# Reading a Nanobody Interface One Mutation at a Time

Our target is 2-amino-4-hydroxy-6-hydroxymethyldihydropteridine diphosphokinase from Pseudoxanthomonas, an enzyme of folate biosynthesis. Our binder is a nanobody, a single antibody domain that reaches its target mainly through three loops, CDR1 to CDR3. Everything here, structures and binding outcomes alike, is computed; nothing has been measured. Residues are numbered sequentially along each chain as shown.

Target sequence: MTTRRYVLLLGSSLESPQVLRLAAELLSAQGLVEATSRCVQGPSVSAGDARHFHNQALVLACGLSPDALVPWLKATEAELGRVPGQAQCVIDIDLACECDAHGIVLWRDDAKLRHPLFVSLMQEVLDQLRGQPGS

Starting nanobody: QVQLVESGGGLVQAGGSLRLSCAASGFTGRILAMYWYRQAPGKEREWVAAILLGLGYTEYADSVKGRFTISRDNAKNTVYLQMNSLKPEDTAVYYCYVRRRGEYWGQGTQVTVSA

The predicted pose of the binder on its target:
Amino acid sequence: MTTRRYVLLLGSSLESPQVLRLAAELLSAQGLVEATSRCVQGPSVSAGDARHFHNQALVLACGLSPDALVPWLKATEAELGRVPGQAQCVIDIDLACECDAHGIVLWRDDAKLRHPLFVSLMQEVLDQLRGQPGS
Amino acid sequence: QVQLVESGGGLVQAGGSLRLSCAASGFTGRILAMYWYRQAPGKEREWVAAILLGLGYTEYADSVKGRFTISRDNAKNTVYLQMNSLKPEDTAVYYCYVRRRGEYWGQGTQVTVSA
Repeated sequence: MTTRRYVLLLGSSLESPQVLRLAAELLSAQGLVEATSRCVQGPSVSAGDARHFHNQALVLACGLSPDALVPWLKATEAELGRVPGQAQCVIDIDLACECDAHGIVLWRDDAKLRHPLFVSLMQEVLDQLRGQPGS
Repeated sequence: QVQLVESGGGLVQAGGSLRLSCAASGFTGRILAMYWYRQAPGKEREWVAAILLGLGYTEYADSVKGRFTISRDNAKNTVYLQMNSLKPEDTAVYYCYVRRRGEYWGQGTQVTVSA
């Protein structure tokens, strides 16, 4: 049994959030999307960035290790039109943490979770796992 | 068989226009994005334009912004690159590119812009 669960942070500066839905569809080809947060629109969390973002978290259950997952996430971004040096962030898919089936965090990437928005989105999906019957 | 076939290259005088096309076939499932790259002699391959097919979003390298337009034919897996106000520095082999469970490049089409 090698099913692992990862919280992924999705972001896009496109006006339409539909690219986040397309990203979730591609991620579903690798495993099961078990939880999805609300989609929040707001200014970039980065100082000096004038863009506005749609941000969302999800939980992906799959068999990949982090070392295999991260390159695969980069490939998924490229399938969705991501090119280095673009003015807009078409799609960003970041690995924030790994958790168990009950939403207990096993490890986290603090650099990805410095801003309270991302912590809030992560907690929303972790709470969904704890709320599931028989989990 | 996955194929990307470019066409429309040729010789044109500076200030002229060309329209490139790229036909995609043999892919399983939807192609979500298509790209144009180019490679001038002695230089590295560089990104030119991208289109996100489902949403119609387009983006361009700074060097071609305002002069080149990427578009698609809604009825086909075909994208176009309309190149206007061509300059000698646009001389290159132009490649169509798709990333879909792997990387796929066309054979390329030569564009030559004379002074």

Let's look at how the starting design sits. From CDR1, L32 packs against the target's L26, and Y35 hydrogen-bonds to the backbone of the target's A78 and G81. In CDR2, L52 rests on L80, L55 on Q18 and V19, and Y57 on L14, Q88 and V90, while E59 hydrogen-bonds to the backbone of A87 and Q88. The framework residue W47 covers V83. In CDR3, R99 lies over A75, A78 and E79, R100 forms a salt bridge with E79, and the backbone of R101 hydrogen-bonds to that same E79.

Each mutant changes one residue of the incumbent, the best design so far.

## Mutant 1: G to E at position 54

We begin in CDR2, where the binder's G54 has no steady contact with the target. The mutation gives this bare position a long, negatively charged side chain.

Flagging G54E: probably tighter than the incumbent, by prediction. It becomes the new incumbent. Yet E54 only grazes the target's L22, so contacts alone don't explain the gain. One plausible inference is charge: R21, next to L22 in the target's sequence, is positive and could attract a glutamate.

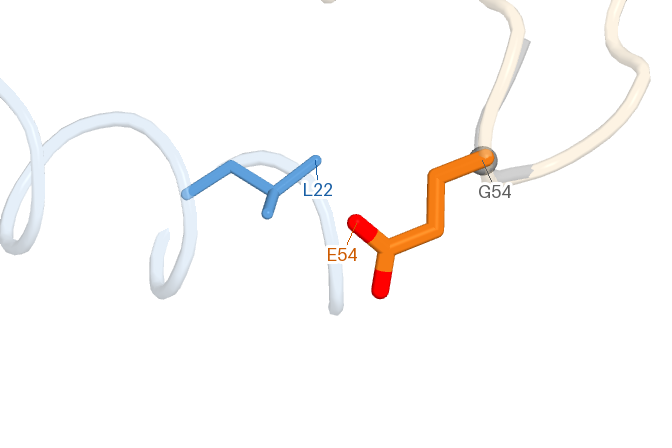
Close-up of G54E, with the old side chain in gray, the new one in orange and the target's L22 in blue. Only one of the repeated predictions is pictured each time, with dashes for its possible hydrogen bonds; the text counts only contacts that most of the models share.

## Mutant 2: L to E at position 55

Next door in CDR2, the incumbent's L55 packs against the target's Q18. The mutation swaps a greasy side chain for a charged one.

Binding to the target under L55E is predicted to be impaired, and the incumbent stays. E55 makes only glancing contact with L14, S16, Q18 and V19, and the backbone hydrogen bond from R101 to E79 disappears. Probably a charged group is a poor match for a patch that includes the nonpolar L14 and V19.

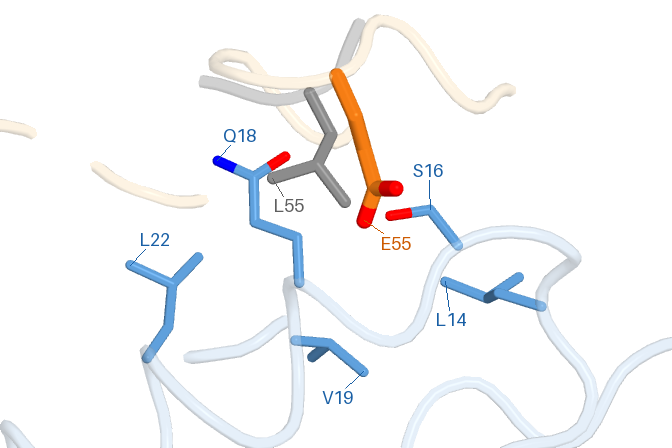
Close-up of L55E, with the target's L14, S16, Q18, V19 and L22.

## Mutant 3: L to M at position 55

Same position, same starting contact: L55 against the target's Q18. This time the replacement, methionine, is also nonpolar, but longer and unbranched.

Given L55M, the model would expect binding that is unaltered, so the incumbent holds. M55 packs on L14, Q18 and V19, and L52 picks up V90. The wider contact brings no predicted gain, but keeping a nonpolar side chain likely explains why nothing is lost.

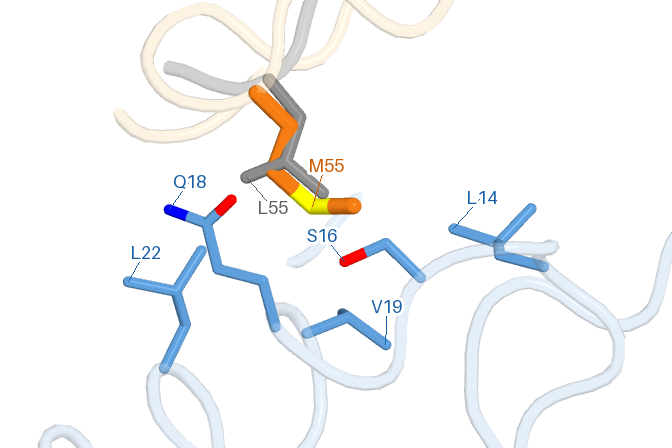
Close-up of L55M, with the target's L14, S16, Q18, V19 and L22.

## Mutant 4: R to H at position 101

Now to CDR3. R101 touches the target's E79 through a hydrogen bond from its own backbone, not its side chain. The mutation replaces arginine with the smaller histidine.

Once the R101H variant is adopted, the binder is predicted to bind the target as before. The incumbent is unchanged. H101 makes the same backbone hydrogen bond to E79, which fits the idea that the side chain matters little here.

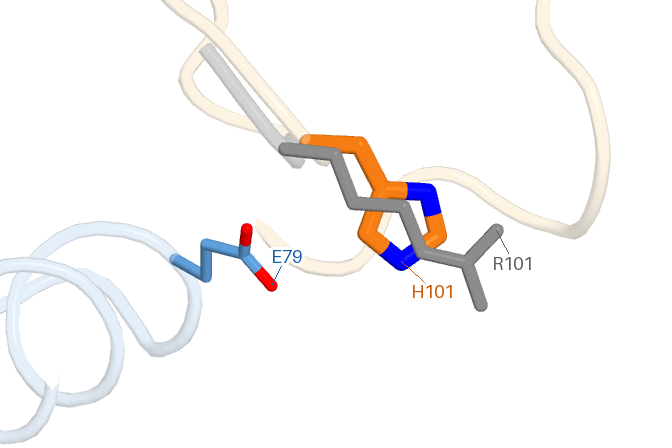
Close-up of R101H, with the target's E79.

## Mutant 5: L to R at position 52

Back in CDR2, L52 packs on the target's L80. The mutation puts a long, positively charged arginine in its place.

The binder with R52 matches the incumbent in the model's ranking, and the incumbent stays. R52 now packs on G81 and hydrogen-bonds to its backbone. Around it, L55 reaches L22 and E59 packs on V83, but E59 loses its hydrogen bond to the backbone of Q88. The new polar contact may simply offset what is lost.

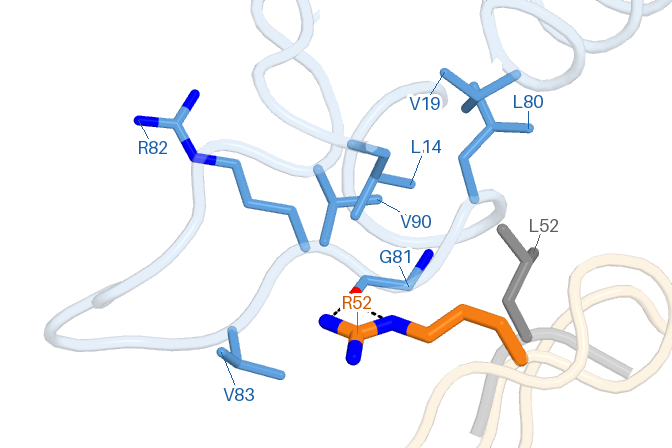
Close-up of L52R, with the target's L14, V19, L80, G81, R82, V83 and V90.

## Mutant 6: L to Y at position 32

In CDR1, L32 packs on a single target residue, L26. The mutation brings in an aromatic ring carrying a hydroxyl group.

Entry for the L32Y variant of this binder. Predicted verdict: improved binder. It is the new incumbent. Y32 packs on L22, E25, L26 and L80 and hydrogen-bonds to E25, while L52 gains contact with V90. The likely reason is that tyrosine offers both a broad nonpolar surface and a polar group, and this site has leucines beside a glutamate.

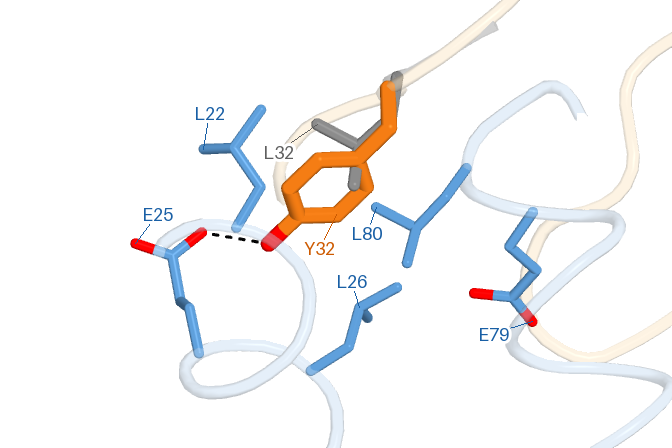
Close-up of L32Y, with the target's L22, E25, L26, E79 and L80.

## Mutant 7: Y to K at position 32

We stay at the position just changed. Y32 covers the target's L22, E25, L26 and L80 and hydrogen-bonds to E25. The mutation trades it for a flexible, positively charged lysine.

Flagging Y32K: probably looser than the incumbent, in the model's view. The tyrosine stays. K32 packs on L26, E79 and L80, but its contacts with E25 vanish, as do R30's salt bridge with E25 and the R101 backbone hydrogen bond to E79. L52 trades V90 for L80, and L55 gains L22. A positive charge near two glutamates apparently doesn't make up for the lost aromatic ring.

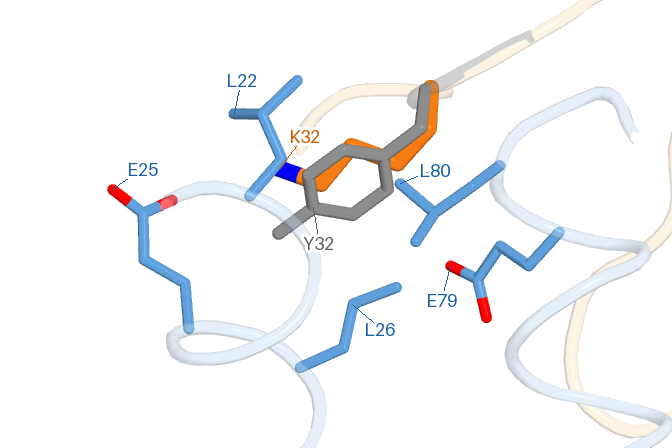
Close-up of Y32K, with the target's L22, E25, L26, E79 and L80.

## Mutant 8: R to Y at position 100

In CDR3, R100 forms a salt bridge with the target's E79. The mutation removes the charge and supplies an aromatic ring.

Binding to the target under R100Y is predicted to be impaired, so the incumbent stays. Y100 only brushes E79. Y32 shifts its packing from E25 to E79, and the R101 backbone hydrogen bond is gone. The simplest inference is that an uncharged tyrosine can't replace the salt bridge.

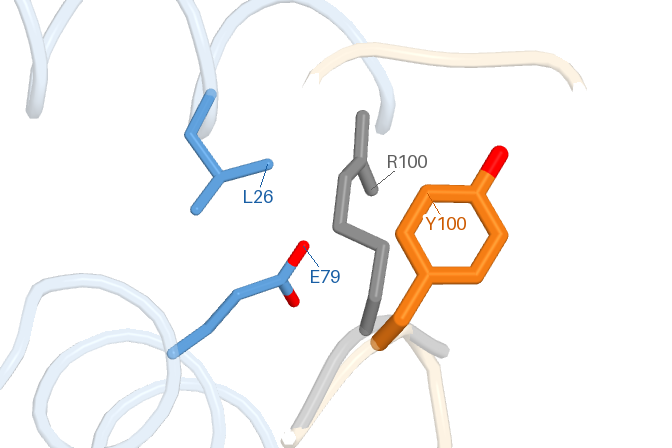
Close-up of R100Y, with the target's L26 and E79.

## Mutant 9: R to A at position 101

Here is a sharper test of R101, whose backbone hydrogen-bonds to the target's E79. Alanine strips the side chain down to a single methyl group.

Given R101A, the model would expect binding that is unaltered, and the incumbent holds. A101 keeps the backbone hydrogen bond to E79. As with histidine, the side chain looks dispensable.

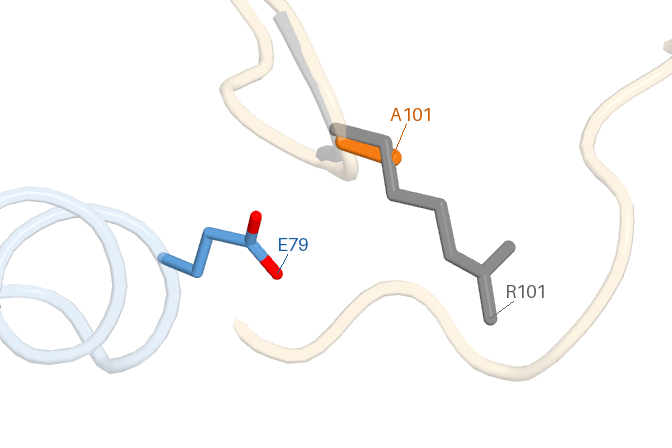
Close-up of R101A, with the target's E79.

## Mutant 10: R to P at position 30

In CDR1, R30 forms a salt bridge with the target's E25, though it also sits near the like-charged R21. The mutation to proline takes away the charge, the good and the bad together.

Once the R30P variant is adopted, the binder is predicted to bind the target more loosely. The arginine stays. P30 has no steady target contact. Y32 loses both its packing on E25 and its hydrogen bond to it, E59 loses a hydrogen bond to Q86, and Y32 and R100 now pack on E79. Losing the attraction to E25 probably costs more than escaping R21 saves.

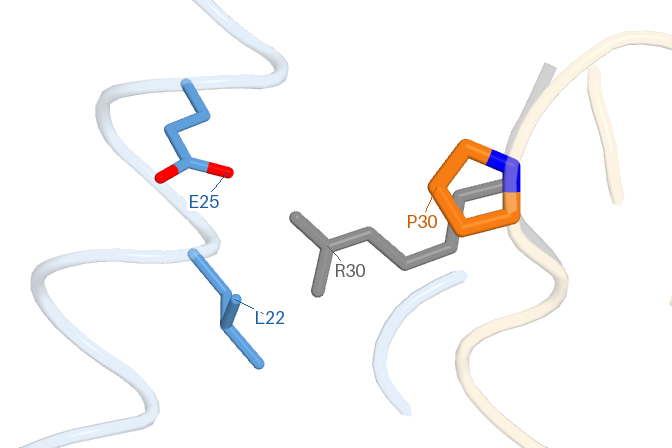
Close-up of R30P, with the target's L22 and E25.

## Mutant 11: L to I at position 52

We return to CDR2, where L52 now packs on the target's V90. Isoleucine has the same atoms as leucine, branched differently.

The binder with I52 outbinds the incumbent, by prediction, and takes its place. The contacts don't clearly say why: I52 itself only skims L14, V19, L22, L80 and V90. Elsewhere, Y35 adds a hydrogen bond to the backbone of R82, and L55 packs on L22. Perhaps the changed shape suits this nonpolar pocket, but that is a tentative reading.

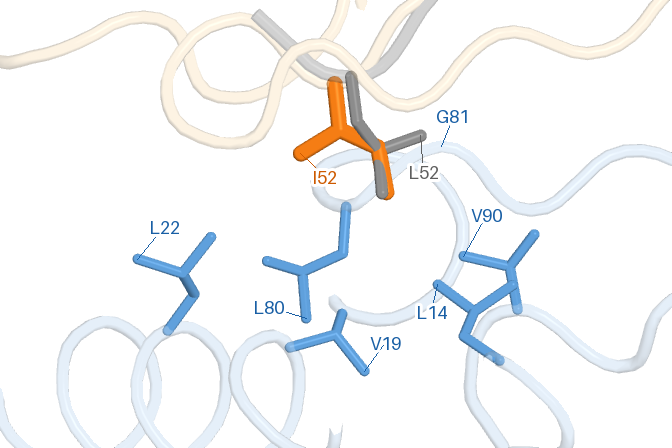
Close-up of L52I, with the target's L14, V19, L22, L80, G81 and V90.

## Mutant 12: Y to R at position 57

Also in CDR2, Y57 packs on the target's L14. The mutation replaces its aromatic ring with a long, charged chain.

Entry for the Y57R variant of this binder. Predicted verdict: impaired binder. The incumbent stays. R57 still packs on L14, but the nearby E59 loses its hydrogen bonds to the backbone of A87 and Q88. A positive charge introduced near E59 may disturb that glutamate.

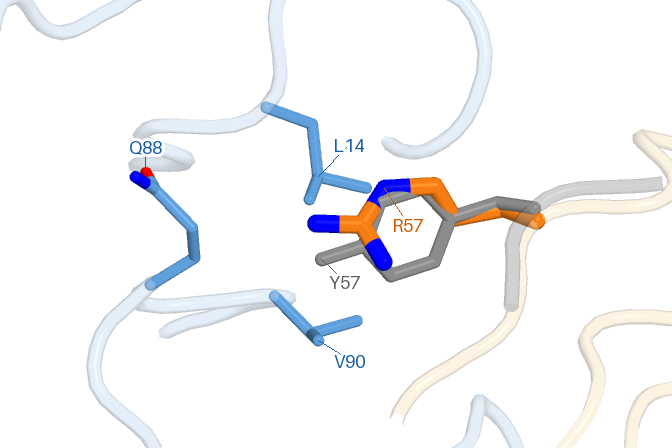
Close-up of Y57R, with the target's L14, Q88 and V90.

## Mutant 13: R to S at position 99

In CDR3, R99 lies across the target's A75, A78 and E79. Serine is much shorter and uncharged.

Flagging R99S: probably indistinguishable from the incumbent, as the model sees it. The incumbent holds. S99 keeps only A78, and the R101 backbone hydrogen bond to E79 is lost. In exchange, R101's side chain packs on W72 and hydrogen-bonds to its backbone, and Y32 packs on E79. These new contacts may compensate.

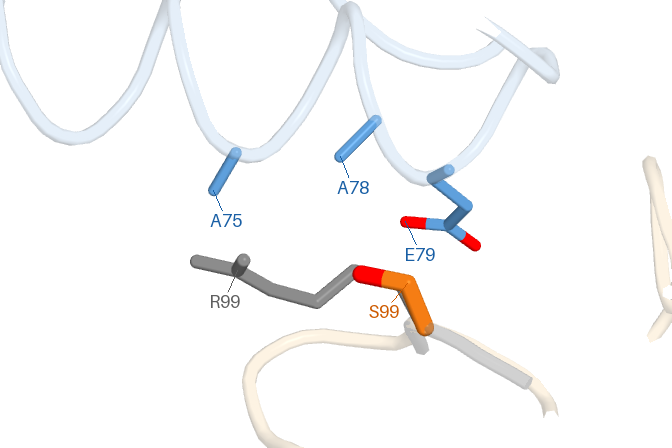
Close-up of R99S, with the target's A75, A78 and E79.

## Mutant 14: Y to W at position 32

Once more to Y32, which packs on the target's L22, E25, L26 and L80 and hydrogen-bonds to E25. Tryptophan offers a larger aromatic surface but no hydroxyl.

Binding to the target under Y32W is predicted to be impaired, and the tyrosine stays. W32 keeps all four packing contacts and adds E79, yet the hydrogen bond to E25 is gone, along with R101's backbone bond to E79. Size and aromaticity alone seem not to be enough.

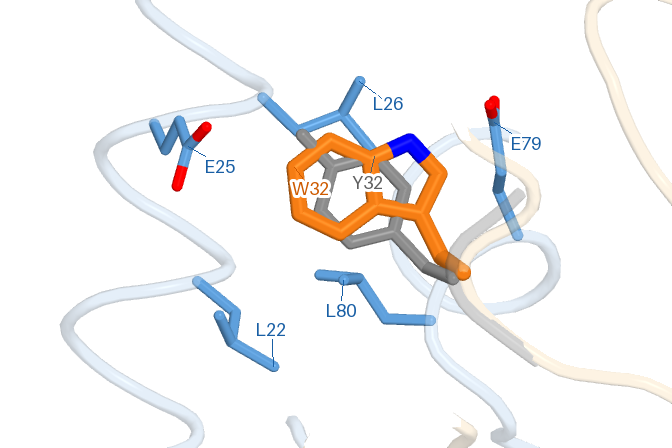
Close-up of Y32W, with the target's L22, E25, L26, E79 and L80.

## Mutant 15: Y to H at position 57

Finally, Y57 again, packing on the target's L14. Histidine is also aromatic, but smaller and more polar.

Given Y57H, the model would expect binding that is improved, and this mutant becomes the incumbent. H57 still packs on L14, while I52 packs on V90 and E59 on Q88. The direct contact barely changes, so the cause is uncertain; a compact ring may let its neighbors settle better.

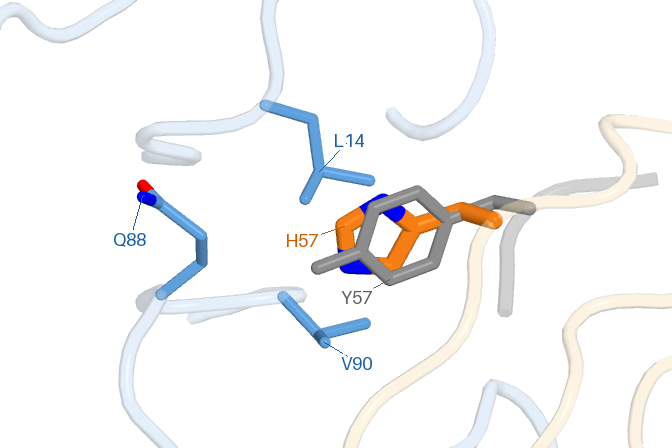
Close-up of Y57H, with the target's L14, Q88 and V90.

## Where we end up

The last incumbent is the best design overall. It carries L32Y, L52I, G54E and Y57H, and it is predicted to bind far better than the start. In its confidently modelled complex, E54 forms a salt bridge with the target's R21, in line with the charge argument from the first mutant.

Final nanobody: QVQLVESGGGLVQAGGSLRLSCAASGFTGRIYAMYWYRQAPGKEREWVAAIILELGHTEYADSVKGRFTISRDNAKNTVYLQMNSLKPEDTAVYYCYVRRRGEYWGQGTQVTVSA

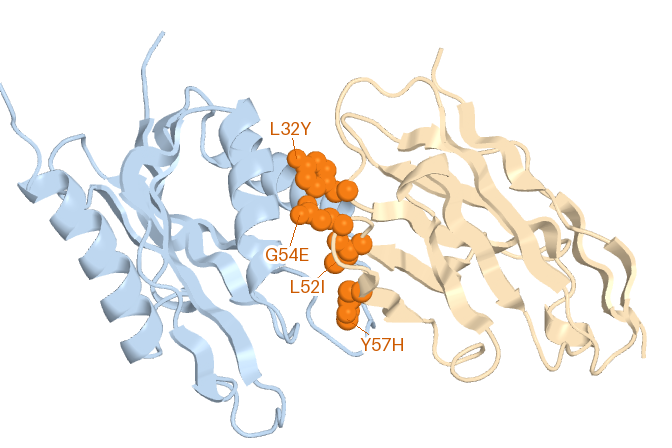
The whole final complex, with the target in pale blue, the binder in pale orange and the side chains that differ from the start as orange spheres.

## What this target wants from a binder

The predictions favor matching a mixed surface, greasy in places and charged in others. At position 32, they favor tyrosine, which pairs aromatic packing on L22, L26 and L80 with a hydrogen bond to E25; leucine, lysine and tryptophan all rank lower. Positions 30 and 100 are best left as arginines, facing E25 and E79, since the one uncharged replacement tried at each is predicted to weaken binding.

In CDR2, position 55 wants a nonpolar side chain, leucine or methionine, and not glutamate. Position 52 is more forgiving: arginine equals leucine, and isoleucine does better for reasons that remain unclear. Position 54 favors glutamate over glycine, probably because of R21. Position 57 favors a compact aromatic ring and disfavors arginine.

Positions 99 and 101 tolerate trimming, so they offer freedom rather than grip. The R101 backbone hydrogen bond disappears in several weaker mutants, but also in R99S, which holds level, so its loss alone needn't be costly. Y35, W47 and E59 make steady contacts in the final model, but no mutation tests them; keeping them is sensible caution, not a demonstrated rule.